# A minibinder against an AIG2 family protein

The binder covered a surface of strands and loops, bordered by a short stretch of helix, on an AIG2 family protein from Bacteroidota.

Target sequence: MTNLQDKVWYACYGSNILEERFLCYIKGGQPKGAKTTYEGCRNKTLPADNEDFYISSELYFAKESNNWDNGGVAFVRTLFEPQASTIGRIYLVTKGQLIDIARQETNTKTELTIDFDKAINDSSYILKRPSWYGNLLYLGRQNEYPIFTLTNENDLQPFTKPNKNYIKTISKGIKEAHNFDDKTIFEYLKTKGGIKDNYTDQELIEIINE

Starting binder, 74 residues: MTDEELEKVVLEYAEEYPGSNPPTWLMKMLKENGPEEFKEALAGMTIQEFNKKYDSMTVKELIEELKKIREKRK

Backbone model:
């Protein structure tokens, strides 16, 4: 029987790097400027910890999200890529909270069961099909706790242009979690599928500098 | 990098990240210290394949694996 109070790391690599946005998935609420109001977790206890973190799979943007003016949203590939250094943040939450985050990310209205031992063993555990974020991906352990993220089960094509506010939110999150300067964030984002061919350097710099 | 230098670096990272395992710190270690040849040997794996191999390695097993990778590339 899974103990839902056991702790796990949840890794974010998109807009939820920014803590104020992530906390809406925990406590409920509407992030500033967002169209969606999140119900939050059943357990509304704040994350016990958070840390900067790097994911060894490439960040890209795909799909067309109604929440972001039909712009692309962030995914990570399921391929291990030694040169990838996807900037993220991990939050120490309970297993019950991770289940409820996954319900919100997959728009699942019913109870969701996760076999965490199987998720660790297989590294990829499919929560819902079809779903944008229905692949629970195991990334290793930190401080004895397993690390999970949510992505697609496939490496999606085509890449799509994320909207300016989505990029700005990611940039703010990165600054908060990693204390990187604007130049570092620009060099990071400008190479990513969905941004690379859809923003000039000057457009991207202006979004990040805001 | 010599065998002794490689062993020293792996032990330093394992001590810096107690309670963590190779998938979380190995790439940081290789990026900061390691020759590019290890990156080529690790490339092309799925995350499942990488975790299956490295997730449960002891520090000693990892050192021996990295030495094997370096030997094959000479």
């Amino acid at each position: 029987m899974t103990n839902l109070q056991d702790k796990v790391w949840y890794a974010c690599y998109g807009s939820n790097i920014l803590e104020e946005r992530f906390l809406c998935y925990i406590k409920g609420g509407q992030p500033k400027g967002a169209k969606t109001t999140y119900e939050g977790c059943r357990n509304k206890t704040l994350p016990a910890d958070n840390e900067d973190f790097y994911i060894s799979s490439e960040l890209y943007f795909a799909k067309e999200s109604n929440n972001w003016d039909n712009g692309g949203v962030a995914f990570v590939r399921t391929l291990f890529e030694p040169q990838a250094s996807t900037i993220g943040r991990i939050y120490l939450v309970t297993k019950g909270q991770l289940i409820d985050i996954a319900r919100q990310e997959t728009n699942t209205k019913t109870e969701l069961t996760i076999d965490f031992d199987k998720a660790i063993n297989d590294s990829s555990y499919i929560l819902k099909r079809p779903s944008w974020y229905g692949n629970l991906l195991y990334l290793g352990r930190q401080n004895e706790y397993p690390i999970f993220t949510l992505t697609n089960e496939n490496d999606l094509q085509p890449f799509t242009k994320p909207n300016k506010n989505y990029i700005k939110t990611i940039s703010k999150g990165i600054k908060e979690a990693h204390n990187f300067d604007d130049k570092t964030i620009f060099e990071y984002l400008k190479t990513k599928g969905g941004i690379k061919d859809n923003y000039t350097d000057q457009e991207l710099i202006e979004i990040i500098n805001e | 990098m010599t065998d002794e230098e490689l062993e020293k670096v792996v032990l330093e990272y394992a001590e810096e990240y107690p309670g963590s395992n190779p998938p979380t710190w190995l790439m940081k270690m290789l990026k900061e210290n390691g020759p590019e040849e290890f990156k080529e040997a690790l490339a092309g794996m799925t995350i499942q394949e990488f975790n299956k191999k490295y997730d449960s390695m002891t520090v000693k097993e990892l050192i021996e694996e990295l030495k094997k990778i370096r030997e094959k590339r000479k």

All structures were computed, and the effect of each substitution was inferred from those models rather than measured. Each design altered the best binder so far, called the parent sequence.

## Helices 3 and 4

The first design changed glutamine 48 to asparagine and asparagine 51 to proline, both in binder helix 4. Gln48 had touched target Asp122 and Ser123, while Asn51 had hydrogen-bonded to target Ser123 and the Tyr138 backbone. Carrying both substitutions, the binder formed a far weaker predicted interaction than the parent sequence. No reliable pose emerged. Proline may have distorted the helix, but its effect was not isolated.

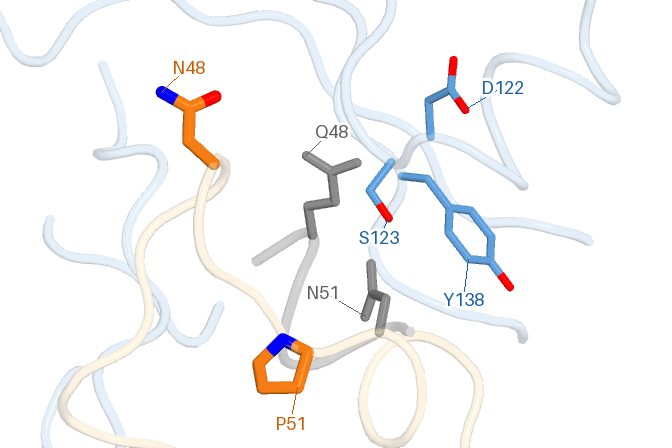
Glutamine 48 to asparagine and asparagine 51 to proline, overlaid on the parent's pose near target Asp122, Ser123 and Tyr138, with old side chains gray, new ones orange and target residues blue. Only one of the repeated predictions is pictured each time, with dashes for its possible hydrogen bonds; the description keeps to bonds found in a majority of the models.

Glutamate 36 to serine altered a helix 3 residue that had only grazed target Gln83. For predicted binding, this was very harmful. The model could not place the binder with confidence. So slight a contact did not explain the loss, though serine's poorer helix propensity may have contributed.

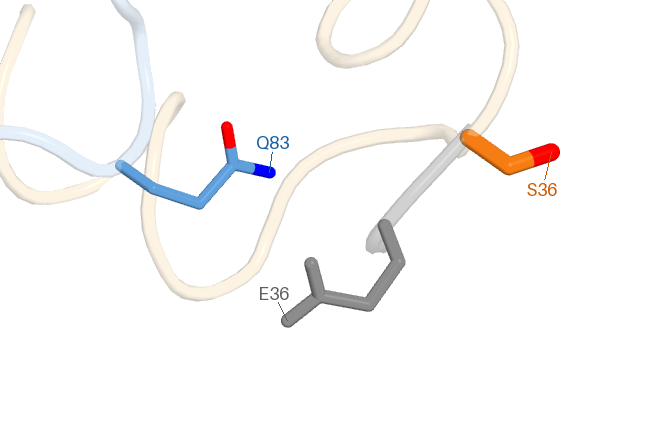
Glutamate 36 to serine, overlaid on the parent's pose beside target Gln83.

Asparagine 51 to valine replaced the hydrogen-bonding partner of target Ser123 and Tyr138. There was reason to expect that it made binding stronger, and this design became the parent sequence. Val51 packed against target Ser123, Tyr138 and Leu139, and binder Ile47 gained contact with target Ser57. The site apparently suited a compact nonpolar group better than an amide, which must shed water to be buried.

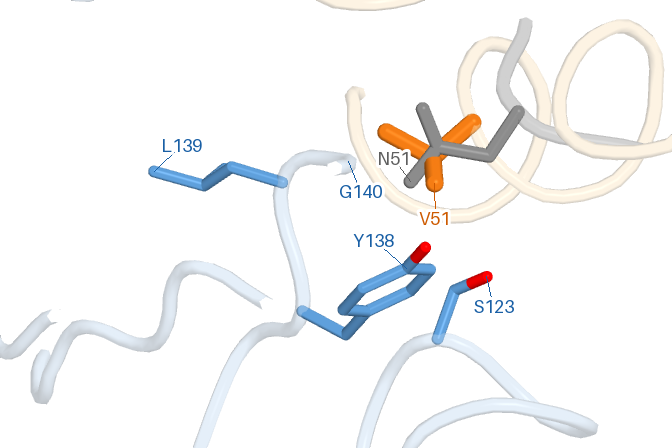
Asparagine 51 to valine among target Ser123, Tyr138 and Leu139.

## The contacts at target Arg141 and Phe80

The next design combined threonine 24 to aspartate with isoleucine 47 to leucine. Thr24, in helix 2, had hydrogen-bonded to the target Arg141 backbone. Ile47, in helix 4, had nestled against target Ser57, Thr78, Phe80 and Leu137. The modelled interaction was far weaker than the parent's, and no dependable pose remained. Aspartate normally cannot donate a hydrogen bond and leucine branches differently, so either could have been responsible.

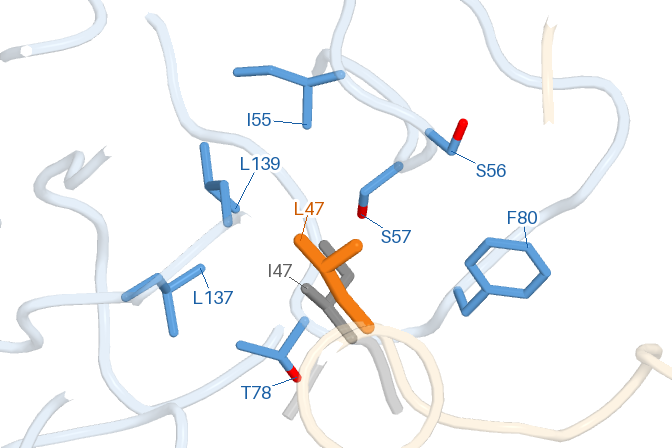
Isoleucine 47 to leucine near target Ser57, Thr78, Phe80 and Leu137.

Asparagine 21 to serine shortened a binder loop residue that had lain against target Arg141 and hydrogen-bonded to its backbone. The substitution was very harmful to predicted binding, leaving the binder's placement uncertain. Serine probably lacked the reach and geometry of the asparagine amide.

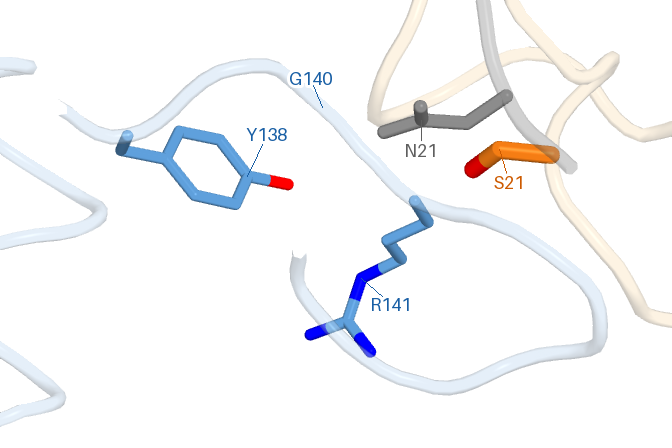
Asparagine 21 to serine beside target Gly140 and Arg141.

Isoleucine 47 to histidine revisited the side chain lodged among target Ser57, Thr78, Phe80 and Leu137. Binding was expected to be much weaker. His47 kept the backbone hydrogen bond to target Thr78 but traded its former packing for target Leu139, with which binder Val51 lost contact. A flat, polar ring seemed a poor fit for this largely nonpolar site.

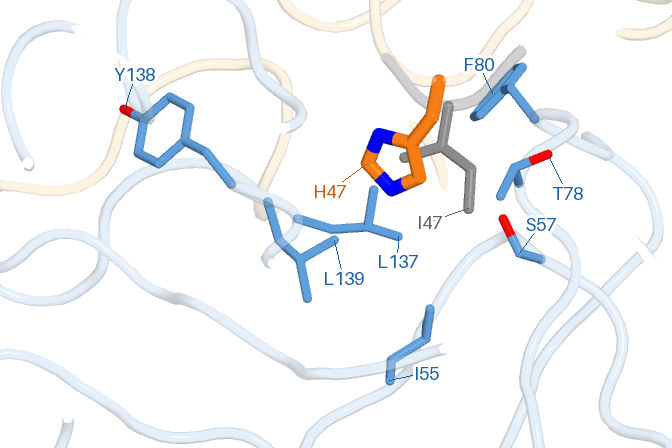
Isoleucine 47 to histidine near target Thr78, Phe80 and Leu139.

Another design changed asparagine 21 to glutamine, leucine 30 to phenylalanine, glutamine 48 to lysine and valine 51 to alanine. Leu30 had made no lasting target contact. Asn21 had engaged target Arg141, Gln48 the Asp122–Ser124 stretch, and Val51 the patch around Tyr138. The predicted interaction fell far below the parent's, with no trustworthy pose. Several contacts were altered at once, so no single cause could be assigned.

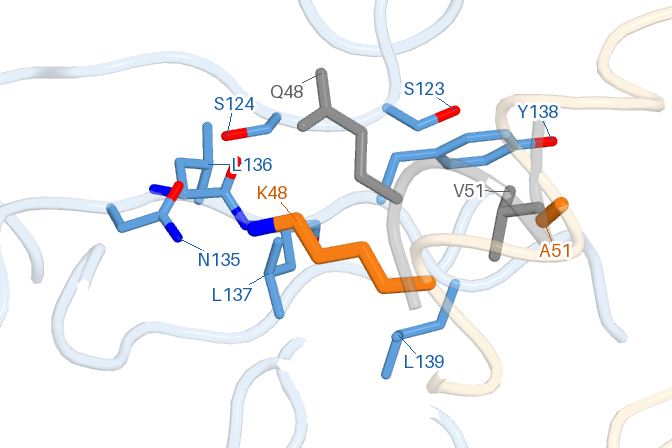
Valine 51 to alanine and glutamine 48 to lysine, overlaid on the parent's pose near target Ser123, Ser124, Tyr138 and Leu139.

## The face of helices 2 and 3

Tryptophan 25 to tyrosine, methionine 27 to lysine, lysine 39 to glutamine and lysine 72 to glutamate came together. Met27 had rested on target Ser56 and Phe80, and Lys39 on Pro82, while Trp25 and Lys72 had no persistent target contact. For predicted binding, the set was beneficial, and it was carried forward. Lys27 touched target Ser56 and hydrogen-bonded to the Tyr54 backbone, Gln39 brushed target Gln83, and positions 25 and 72 still made no steady contact. The new hydrogen bond may have helped, but the credit belonged to the group.

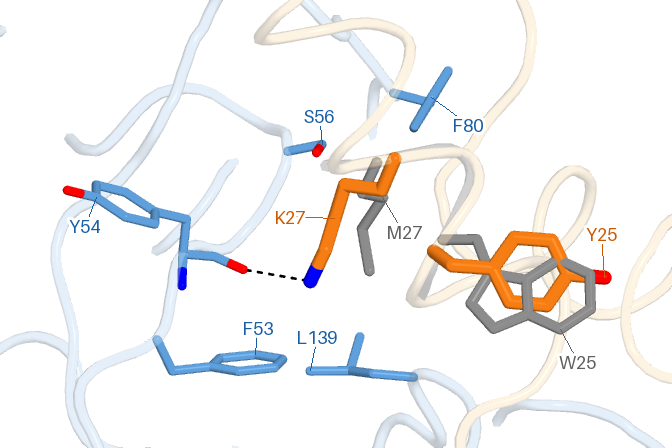
Methionine 27 to lysine and tryptophan 25 to tyrosine, with target Tyr54, Ser56 and Phe80.

Threonine 24 to tyrosine was paired with leucine 42 to tyrosine. Thr24 had bonded to the target Arg141 backbone, and Leu42, in helix 3, had leaned on target Phe80. There was reason to expect binding neither appreciably stronger nor weaker, so the parent sequence stayed. Tyr24 only skimmed target Arg141 and Gln142, while Tyr42 kept the Phe80 contact. The threonine's hydrogen bond was perhaps dispensable, unless Tyr42 offset its loss.

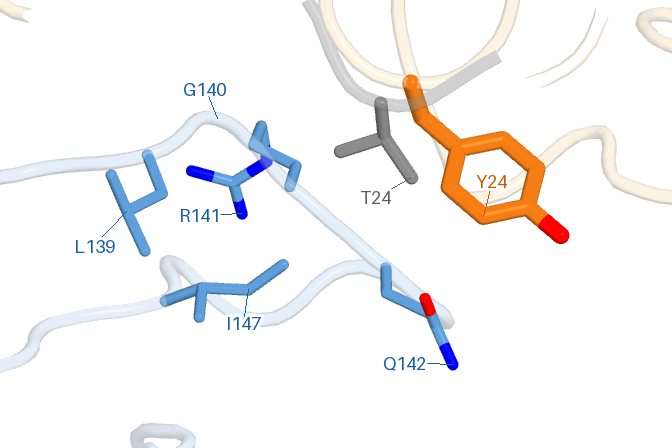
Threonine 24 to tyrosine beside target Arg141 and Gln142.

## The far end of helix 4

Aspartate 55 to glutamate lengthened a binder side chain that had packed against and hydrogen-bonded to target Tyr138. With it, the binder formed a weaker predicted interaction than the parent sequence. Glu55 kept these contacts, although binder Lys52 lost a backbone hydrogen bond to target Ser123. The contacts offered little explanation, but the longer chain may have been costlier to hold still.

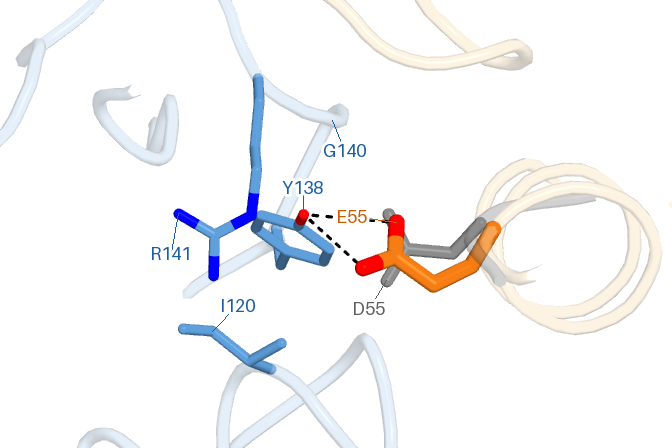
Aspartate 55 to glutamate near target Tyr138 and Arg141.

Lysine 28 to arginine accompanied lysine 52 to isoleucine. Lys28 had scarcely reached target Gln142, and Lys52 had made a backbone hydrogen bond with target Ser123. The pair was harmful to modelled binding. Arg28 grazed target Asp52 and Tyr54, while Ile52 lay against target Asp122. A nonpolar group may have suited that acidic neighbor less well than lysine, though the substitutions were not separated.

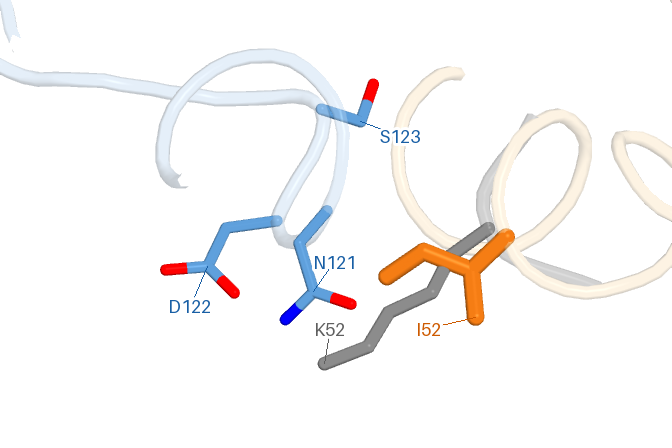
Lysine 52 to isoleucine beside target Asp122 and Ser123.

## Across helices 2, 3 and 4

Lysine 31 to leucine was combined with valine 51 to alanine. Lys31, in helix 2, had packed against target Tyr54 and Ser85, and Val51 against Ser123, Tyr138 and Leu139. Much weaker binding was expected. Leu31 touched target Gln83 and Ser85 instead, while Ala51 hardly reached target Ser123 and Tyr138. Alanine was plausibly too small for its site, although losing the Tyr54 contact could also have mattered.

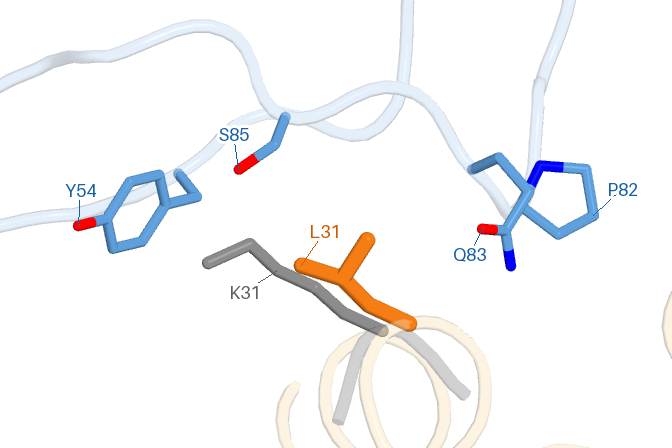
Lysine 31 to leucine near target Tyr54, Gln83 and Ser85.

Lysine 31 to glutamate came with phenylalanine 50 to glutamate. Lys31 had contacted target Tyr54 and Ser85, and Phe50 had packed against target Phe80. The predicted interaction was far weaker than the parent's, and no credible pose was found. Putting a charge in place of aromatic packing was a likely cost, but so was the charge reversal at position 31.

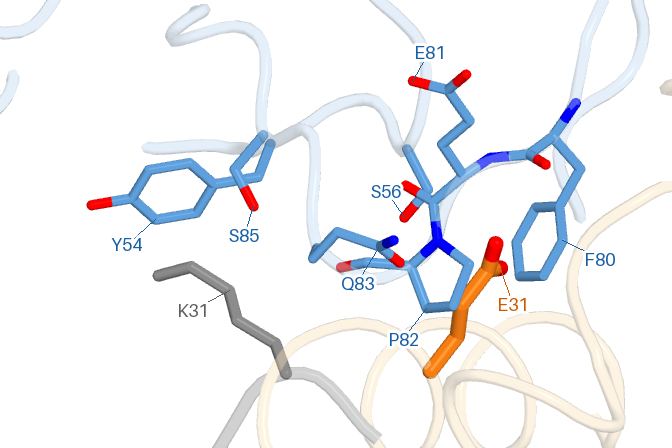
Lysine 31 to glutamate, overlaid on the parent's pose near target Tyr54, Pro82 and Ser85.

A further design changed asparagine 21 to aspartate, lysine 27 to leucine, leucine 30 to alanine and valine 51 to proline. Asn21 had engaged target Arg141, Lys27 had met Tyr54 and Ser56, Leu30 now touched Phe80 and Pro82, and Val51 had covered the Tyr138 patch. For predicted binding, the combination was very harmful, and the pose was unresolved. Losing the amide donor, shrinking Leu30 and placing proline in a helix were all possible causes.

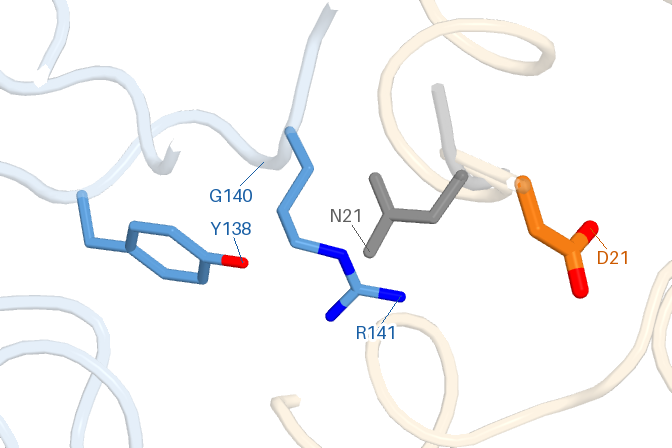
Asparagine 21 to aspartate, overlaid on the parent's pose beside target Gly140 and Arg141.

Lysine 27 to alanine was paired with leucine 42 to methionine. Lys27 had touched target Ser56 and bonded to the Tyr54 backbone, while Leu42 had rested on target Phe80. There was reason to expect stronger binding, and both substitutions were kept. Ala27 only brushed the target, Met42 maintained the Phe80 contact, and binder Lys31 gained contacts with target Pro82 and Gln83. Lys27's hydrogen bond thus appeared unnecessary. Either the smaller alanine or the flexible methionine may have let the helices settle better.

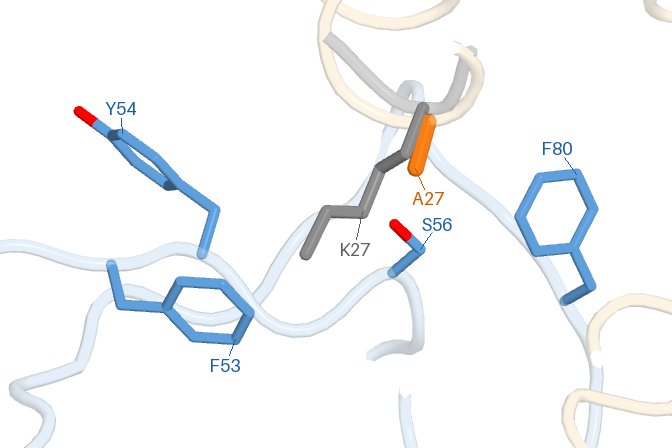
Lysine 27 to alanine near target Tyr54, Ser56 and Phe80.

## The whole interface

That last design was the best overall, with a confidently modelled interface and far stronger predicted binding than the start. It carried the new residues Tyr25, Ala27, Gln39, Met42, Val51 and Glu72.

Final binder: MTDEELEKVVLEYAEEYPGSNPPTYLAKMLKENGPEEFQEAMAGMTIQEFVKKYDSMTVKELIEELKKIREERK

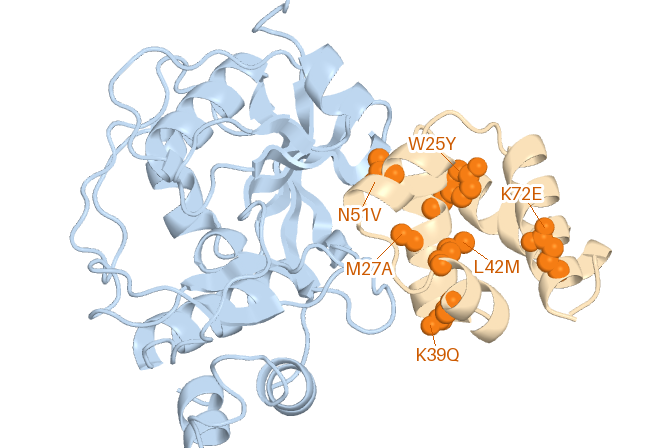
The final complex, with the target pale blue, the binder pale orange and side chains that differ from the start as orange spheres.

The predictions favored nonpolar packing around target Phe80, supplied by binder Leu30, Met42, Ile47 and Phe50, and a valine at binder position 51 against target Tyr138 and Leu139. They also favored asparagine at binder position 21 against target Arg141, and aspartate over glutamate at 55. Backbone hydrogen bonds from binder Pro18, Gly19, Met45 and Ile47 completed the modelled interface. Keeping binder Glu36 was favored for unclear reasons, as were Lys31, Gln48 and Lys52 on evidence from combined substitutions only. Binder positions 24, 27 and 42 allowed some variety.

The predictions argued against serine at binder position 21 and histidine at 47. Less directly, they argued against alanine or proline at 51 and a charged side chain at 50.